The target was an Smr domain-containing protein from Myxococcota.

Target sequence: MKSRRPVVSPEDQALFLAAVDGAQPLETRDRLPIPPPPPSPVRVAEPPPQVELVVEGDSKRYTARAPGVSRTQLSELRAGKLHTEATLDLHGQTVELGRQQLREFLLAHHKLGRRCVLVVHGRGTHSEHGAPLREAVFADLIGPLSGLVHAFATAAPSHGGEGATYILLRGPR

Starting minibinder sequence: GEEEEFEELSPEERRRRARRHLARFFEENRADPRDYSFRFEGGFLILVNRDGDERWWALPALFPR

Predicted starting complex, target first:
């Protein structure tokens, strides 16, 4: 059994405790996490070089995989059978900020060796052109972020359907 | 417009919206808040369960409209 003594700013602790009925804060160091982050100048890691992915489907429902992804792995990913170790919720974000947040999220979890994650981006129900954030996520996963990606697929209905994407990450190297 | 209001919410209003979002999250998932810990980092709210699984929200996403 490990115990921690939480040390957080009083404002963050009060807000979170009131909102969640007793969830415990982790330690903090007088940080003000509320503002949107500026672009970070510190480069801990760069994404691996881009790779080509084999893409199928359409703008609402898609799969993509690197060469070497087995049919079984892709089928399991698509069916929601792989445990998602982290979820990023981007729905309601601007395209510009969402792309930045996606990059930061995937780099962090790739460095940690996480296998499967979920990104919630929304369906875009307000226009015929539908889902600029989903389209930006797709474009980045097949482009600048493709070196982090082993496969991705539209989520099963229970995990967000056309508003979310499962991502199977490559192992860190 | 009302959309610009979203970008410059007061700390109290941001706190109120975050509270509503997290309460809904725990209710919808039938989750006991005492089984979780949280942190703010880099413009994210990060919720962590006992297994170490994380859920990340970008802070503006806590305020859908």
């Amino acid at each position: 059994m490990k115990s921690r003594r939480p040390v957080v700013s009083p404002e963050d602790q009060a807000l979170f405790l009131a909102a969640v009925d007793g969830a415990q804060p982790l330690e903090t160091r007088d940080r003000l996490p509320i503002p949107p982050p500026p672009p970070s100048p510190v480069r801990v890691a760069e994404p691996p070089p881009q790779v080509e992915l084999v893409v199928e489907g359409d703008s609402k429902r898609y799969t993509a995989r690197a060469p070497g992804v087995s049919r079984t792995q892709l089928s399991e990913l698509r069916a929601g059978k792989l445990h998602t170790e982290a979820t990023l919720d981007l729905h309601g974000q601007t395209v510009e900020l969402g792309r930045q947040q996606l990059r930061e999220f995937l780099l962090a979890h790739h460095k940690l060796g996480r296998r499967c994650v979920l990104v919630v981006h929304g369906r875009g129900t307000h226009s015929e052109h539908g889902a600029p954030l989903r389209e930006a996520v797709f474009a980045d996963l097949i482009g600048p972020l493709s070196g982090l990606v082993h496969a991705f697929a539209t989520a099963a209905p229970s995990h967000g359907g056309e508003g979310a994407t499962y991502i199977l990450l490559r192992g860190p190297r | 417009g009302e959309e610009e209001e979203f970008e410059e919410l007061s700390p109290e209003e941001r706190r109120r919206r975050a509270r509503r979002h997290l309460a809904r999250f725990f209710e919808e998932n039938r989750a006991d808040p005492r089984d979780y810990s949280f942190r703010f980092e880099g413009g994210f709210l990060i919720l962590v369960n006992r297994d170490g699984d994380e859920r990340w929200w970008a802070l503006p996403a806590l305020f859908p409209r």

All structures and binding effects here were computed rather than measured, and may be mistaken.

## Mutant 1

The binder changes p.Arg14His (helix 2), p.Glu54Asn (strand 3) and p.Ala61Leu (a loop) were together predicted to diminish binding greatly. In the parent sequence, Glu54 formed backbone hydrogen bonds with target Glu85 and Thr87, binder Ala61 touched target Gln93, and binder Arg14 had no steady partner. The mutant could not be placed reliably, so no single change could be blamed, and all were discarded.

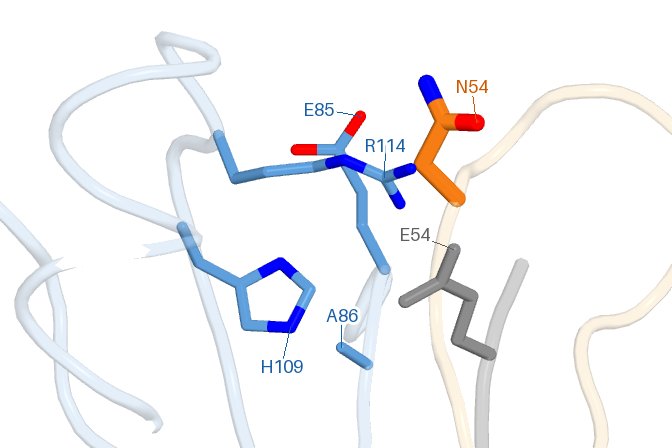
The p.Glu54Asn change, overlaid on the parent pose near target Glu85, His109 and Arg114, with the old side chain gray, the new one orange and target residues blue. Only one of the repeated predictions is pictured each time, with dashes for its possible hydrogen bonds; some don't hold up in repeat predictions, and the text doesn't count them.

## Mutant 2

With p.Ser37Lys in strand 1 and p.Gly52Asp and p.Ala58His in strand 3, the design was much less likely to bind, by the model. The original residues had met target Leu26, Arg114 (through a backbone hydrogen bond), and Gln93 and Gln101, respectively. Histidine may have crowded the glutamines, but no dependable complex emerged to show this. The parent sequence stayed.

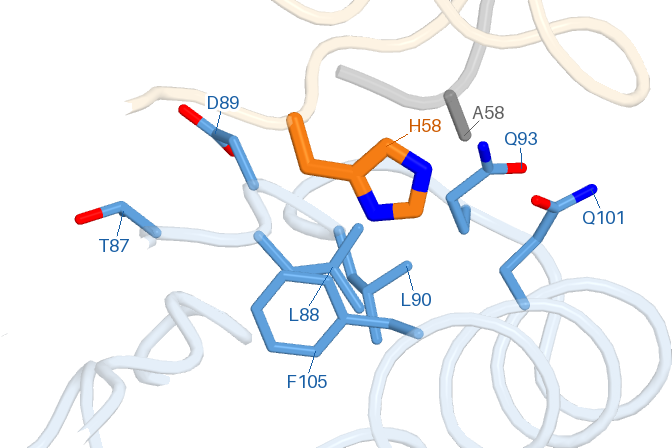
The p.Ala58His change, overlaid on the parent pose near target Asp89, Gln93 and Gln101.

## Mutant 3

On its own, p.Ala58Ser in strand 3 was predicted to boost binding. Alanine had only rested against target Gln93 and Gln101, whereas serine hydrogen-bonded to both, suggesting that a small hydroxyl group suited these amides. As the binder shifted, its Gly43 backbone gained a hydrogen bond to target Gln101, while its Ser37 contact and Phe38 backbone bond with target Leu26 were lost. This mutant became the parent sequence.

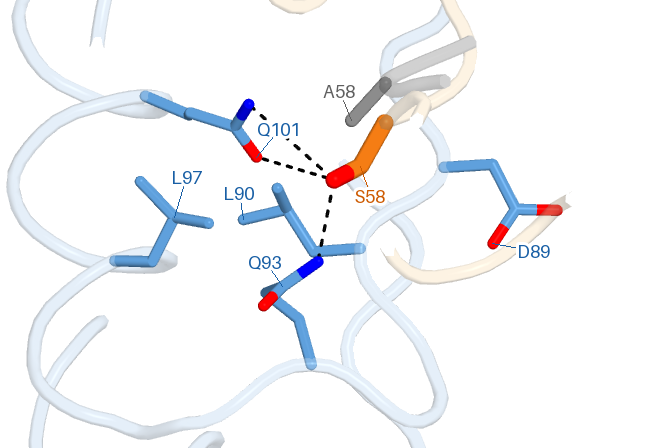
The p.Ala58Ser change beside target Gln93, Leu97 and Gln101.

## Mutant 4

Combining p.Glu7Tyr (helix 1), p.Gly43Arg (a loop) and p.Glu54Lys (strand 3) was predicted to be very harmful. Binder Glu7 had no lasting contact, but Gly43 bonded to target Gln101, and binder Glu54 paired with the target backbone and touched target His109. Losing glycine's flexibility or reversing a charge could have disturbed these sites, though no trustworthy pose was found. None was kept.

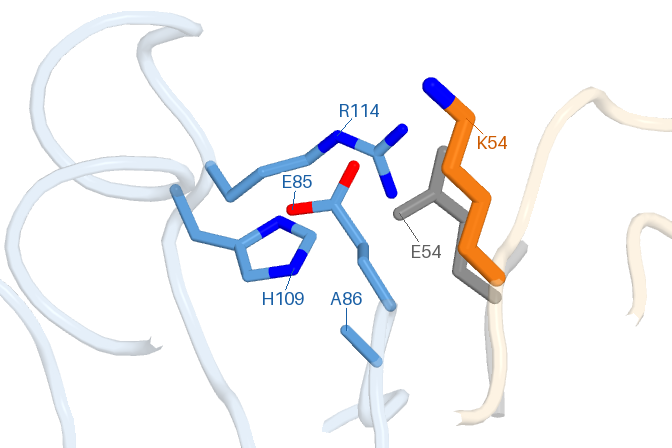
The p.Glu54Lys change, overlaid on the parent pose near target Glu85, His109 and Arg114.

## Mutant 5

The strand 1 change p.Ser37Thr was predicted to be helpful and was carried forward. The binder repositioned, but neither residue steadily touched the target, so contacts did not explain the gain. Threonine branches close to the backbone and generally favors strands, so it may have steadied the fold.

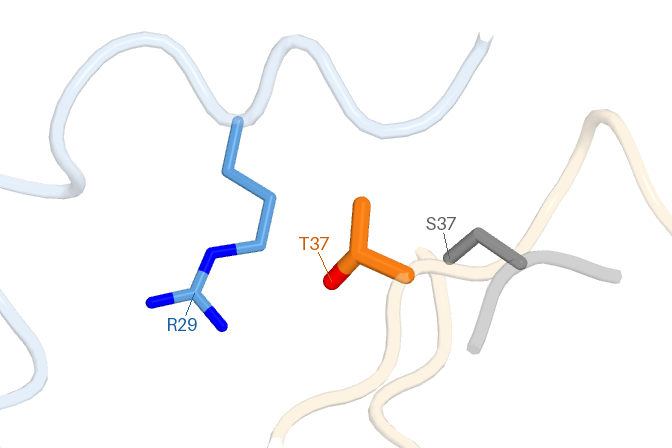
The p.Ser37Thr change near target Arg29.

## Mutant 6

Also in strand 1, p.Glu41Val was predicted to diminish binding sharply and was rejected. Glutamate had lain against target Pro38, while valine met target Pro41 in an altered pose, and binder Arg19 lost contact with target Val20. These modest differences did not readily account for so large a decline.

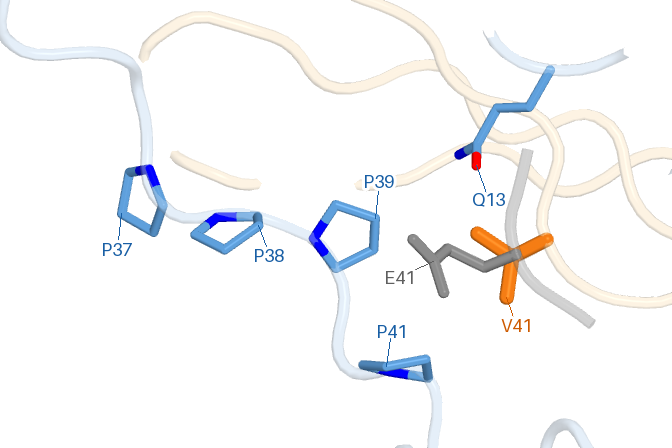
The p.Glu41Val change near target Pro38, Pro39 and Pro41.

## Mutant 7

In helix 2, p.Phe26Leu was predicted to be harmless, with no clear gain, and was not adopted. Neither side chain held a steady target contact. The binder moved and its Arg19 again left target Val20, suggesting that this loss alone had not caused the decline in mutant 6.

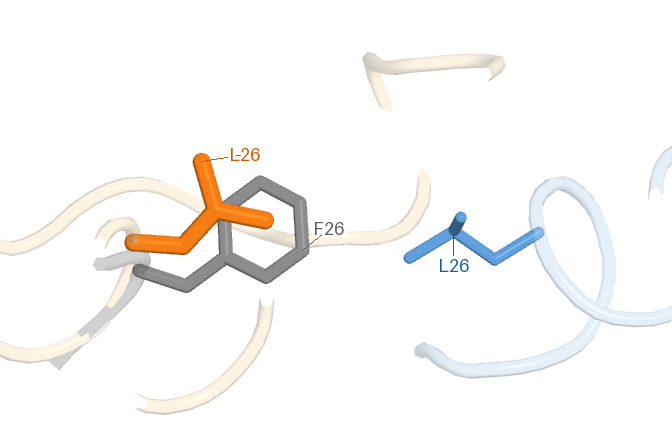
The p.Phe26Leu change near target Leu26, with the parent overlaid on the new pose.

## Mutant 8

Together, p.Gly1Ser (the N-terminus), p.Glu3Leu (helix 1) and p.Phe25Tyr (helix 2) made the design more likely to bind, by the model. None of the old residues had engaged the target steadily, and of the new ones only Leu3 grazed it, at target Leu97. In the adjusted pose, binder Ser58 traded its hydrogen bond to target Gln93 for simple contact. No change could be credited separately, and all three entered the parent sequence.

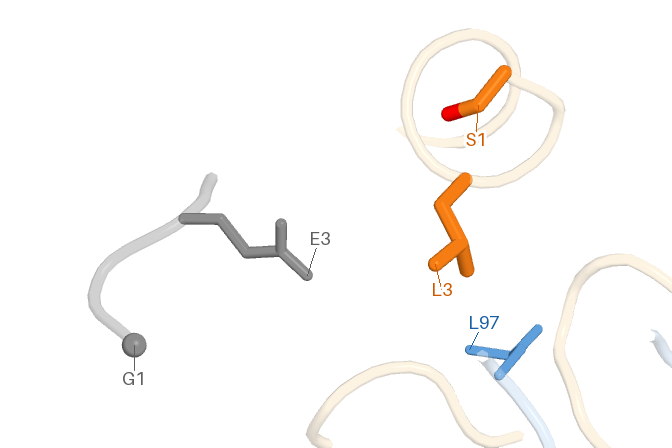
The p.Glu3Leu and p.Gly1Ser changes and target Leu97, with the parent overlaid on the new pose.

## Mutant 9

The set p.Arg15Asp (helix 2), p.Glu41Val (strand 1) and p.Pro60Ala (a loop) was predicted to be severely harmful and was dropped. Binder position 15 lost its contact with target Pro25, and position 41 its faint one with target Pro39. Where proline had nestled against target Leu97, alanine only brushed it and target Gln93. Lost packing may have mattered, although p.Glu41Val had already fared very poorly alone.

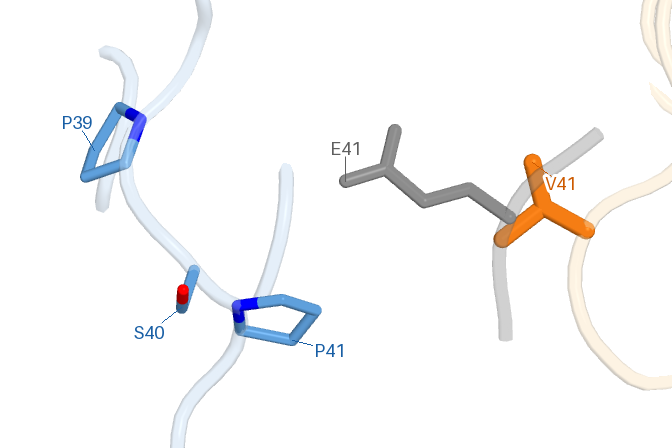
The p.Glu41Val change beside target Pro39, Ser40 and Pro41.

## Mutant 10

Alone, the loop change p.Pro60Asn was predicted to diminish binding. Asparagine only skimmed target Gln93, Leu97 and Gln101. Binder Gly43 lost its bond to target Gln101, although binder Ser58 regained one to target Gln93. Proline's rigid, nonpolar ring may have both suited the leucine and held the loop in position, and it was retained.

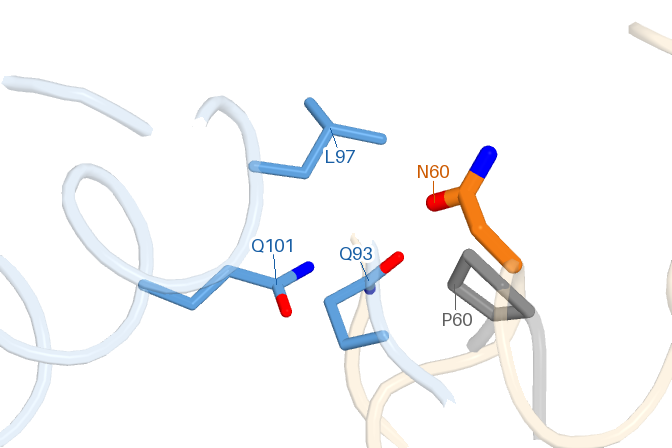
The p.Pro60Asn change near target Gln93, Leu97 and Gln101, with the parent overlaid on the new pose.

## Mutant 11

By the model, p.Ser58Leu in strand 3 left the design far less likely to bind. Serine had touched target Gln93 and hydrogen-bonded to target Gln101, whereas the mutant found no convincing placement. Leucine's side chain cannot make that bond, but neither could the original alanine's, so bulk was the likelier problem, consistent with the histidine in mutant 2. Serine stayed.

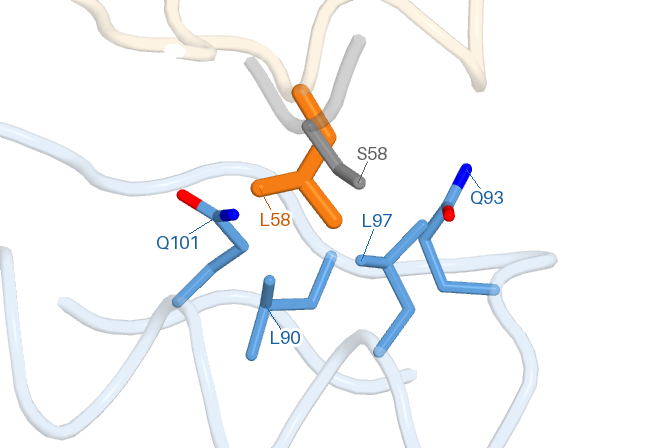
The p.Ser58Leu change among target Leu90, Gln93, Leu97 and Gln101.

## Mutant 12

Introducing p.Ala23Tyr and p.Glu27Asn in helix 2 with p.Asp53His in strand 3 was predicted to diminish binding greatly. Binder position 23 lost light contacts with target Phe16 and Leu17, and position 27 remained unengaged. Binder Asp53 had hydrogen-bonded to target His83, whereas histidine bonded to target Thr87 and the backbone of Thr84 and Glu85. New hydrogen bonds thus did not ensure a better prediction. The cause remained unresolved, and the parent sequence stood.

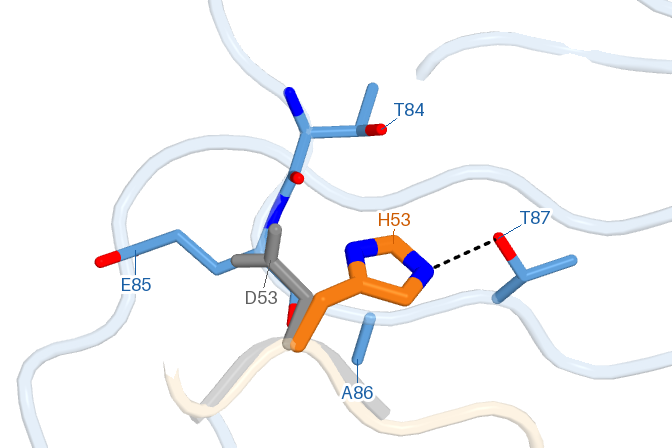
The p.Asp53His change near target Thr84, Glu85 and Thr87, with the parent overlaid on the new pose.

## Mutant 13

Repeated in the newer parent sequence, the helix 2 change p.Phe26Leu was predicted to be harmful and was set aside. Binder Phe26 now leaned against target Phe16, an aromatic contact that leucine did not maintain. A new salt bridge and hydrogen bond from binder Arg15 to target Asp21 apparently did not compensate. The contrast with mutant 7 suggested that the ring mattered once the pose gave it a partner.

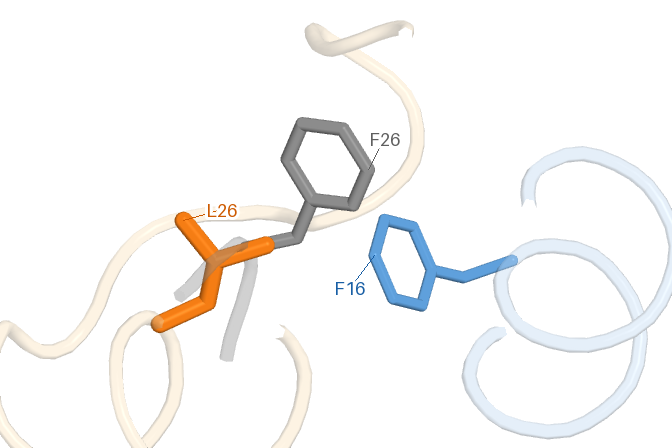
The p.Phe26Leu change beside target Phe16.

## Mutant 14

The loop change p.Gly43Asp made the design less likely to bind, by the model. The backbone hydrogen bond to target Gln101 gave way to a glancing contact, and binder Ser58 no longer rested against target Gln93. Glycine allows backbone angles that strain most residues, which may have enabled that bond. It was kept.

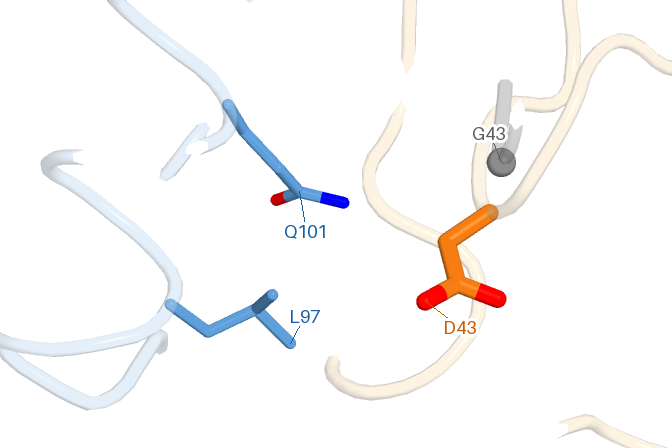
The p.Gly43Asp change near target Leu97 and Gln101.

## Mutant 15

The loop changes p.Arg30Trp and p.Pro60Gln, with p.Arg39Gln in strand 1, were predicted to be highly harmful and were all discarded. Binder position 30 had no steady contact either way. Binder Gln39 removed a positive charge near target Arg31 and grazed target Pro39, while binder Gln60 preserved contact with target Leu97. As in mutant 10, however, binder Ser58 regained its bond to target Gln93 while binder Gly43 lost its bond to target Gln101, possibly a poor exchange.

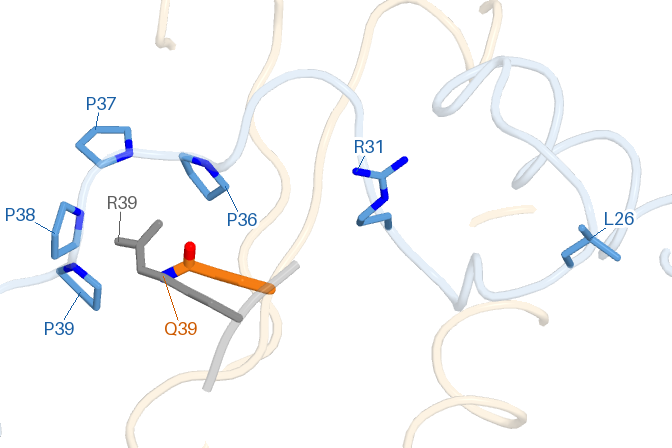
The p.Arg39Gln change near target Leu26, Arg31 and Pro39.

## Mutant 16

The helix 2 change p.Asn29Leu was predicted to leave binding essentially unchanged. Although the binder moved, neither residue engaged the target consistently, which fitted a position outside the interface. The change was not taken up.

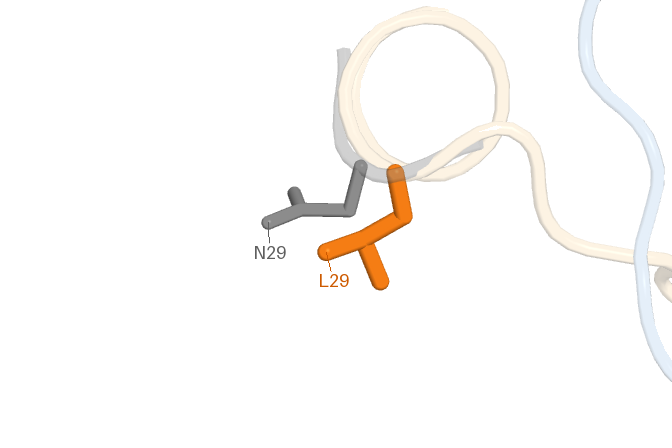
The p.Asn29Leu change, with no target residue close enough to draw.

## What the predictions favored

Mutant 8 was the best design overall and, by the model, far more likely to bind than the start. It carried p.Gly1Ser, p.Glu3Leu, p.Phe25Tyr, p.Ser37Thr and p.Ala58Ser.

Final sequence: SELEEFEELSPEERRRRARRHLARYFEENRADPRDYTFRFEGGFLILVNRDGDERWWSLPALFPR

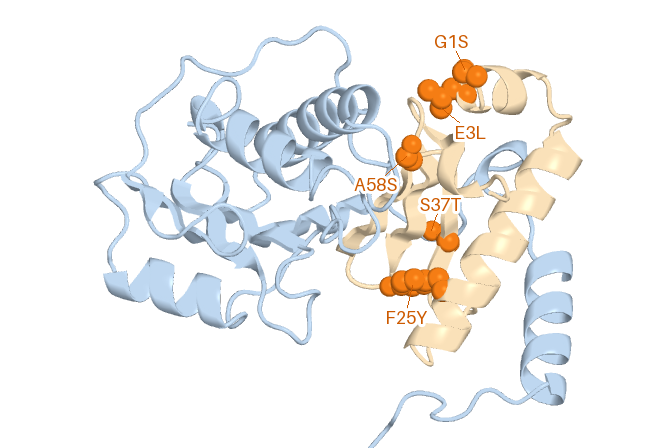
The whole final complex, with the target pale blue, the binder pale orange and side chains differing from the start as orange spheres.

The confidently predicted interface centered on binder strand 3, where Glu54 and Trp56 paired with the backbone of target Glu85, Thr87 and Asp89. Aromatic side chains covered the adjoining surface: binder Trp56 met target Leu88, Phe105 and His109, and binder Phe44 met target Leu88, Gln101 and Glu104. Binder Arg55 formed a salt bridge with target Asp89, and binder Asp53 hydrogen-bonded to target His83. None of these binder residues was changed alone, so their importance was inferred mainly from structure.

Single changes gave firmer guidance. In the binder, the predictions favored a small hydrogen-bonding serine at 58 and glycine at 43, both facing target Gln101. They also favored proline at 60 against target Leu97, an aromatic ring at 26 against target Phe16, and threonine at 37, which finally touched target Leu26. They argued against bulk at binder position 58, valine at 41, and replacing the loop residues Gly43 or Pro60.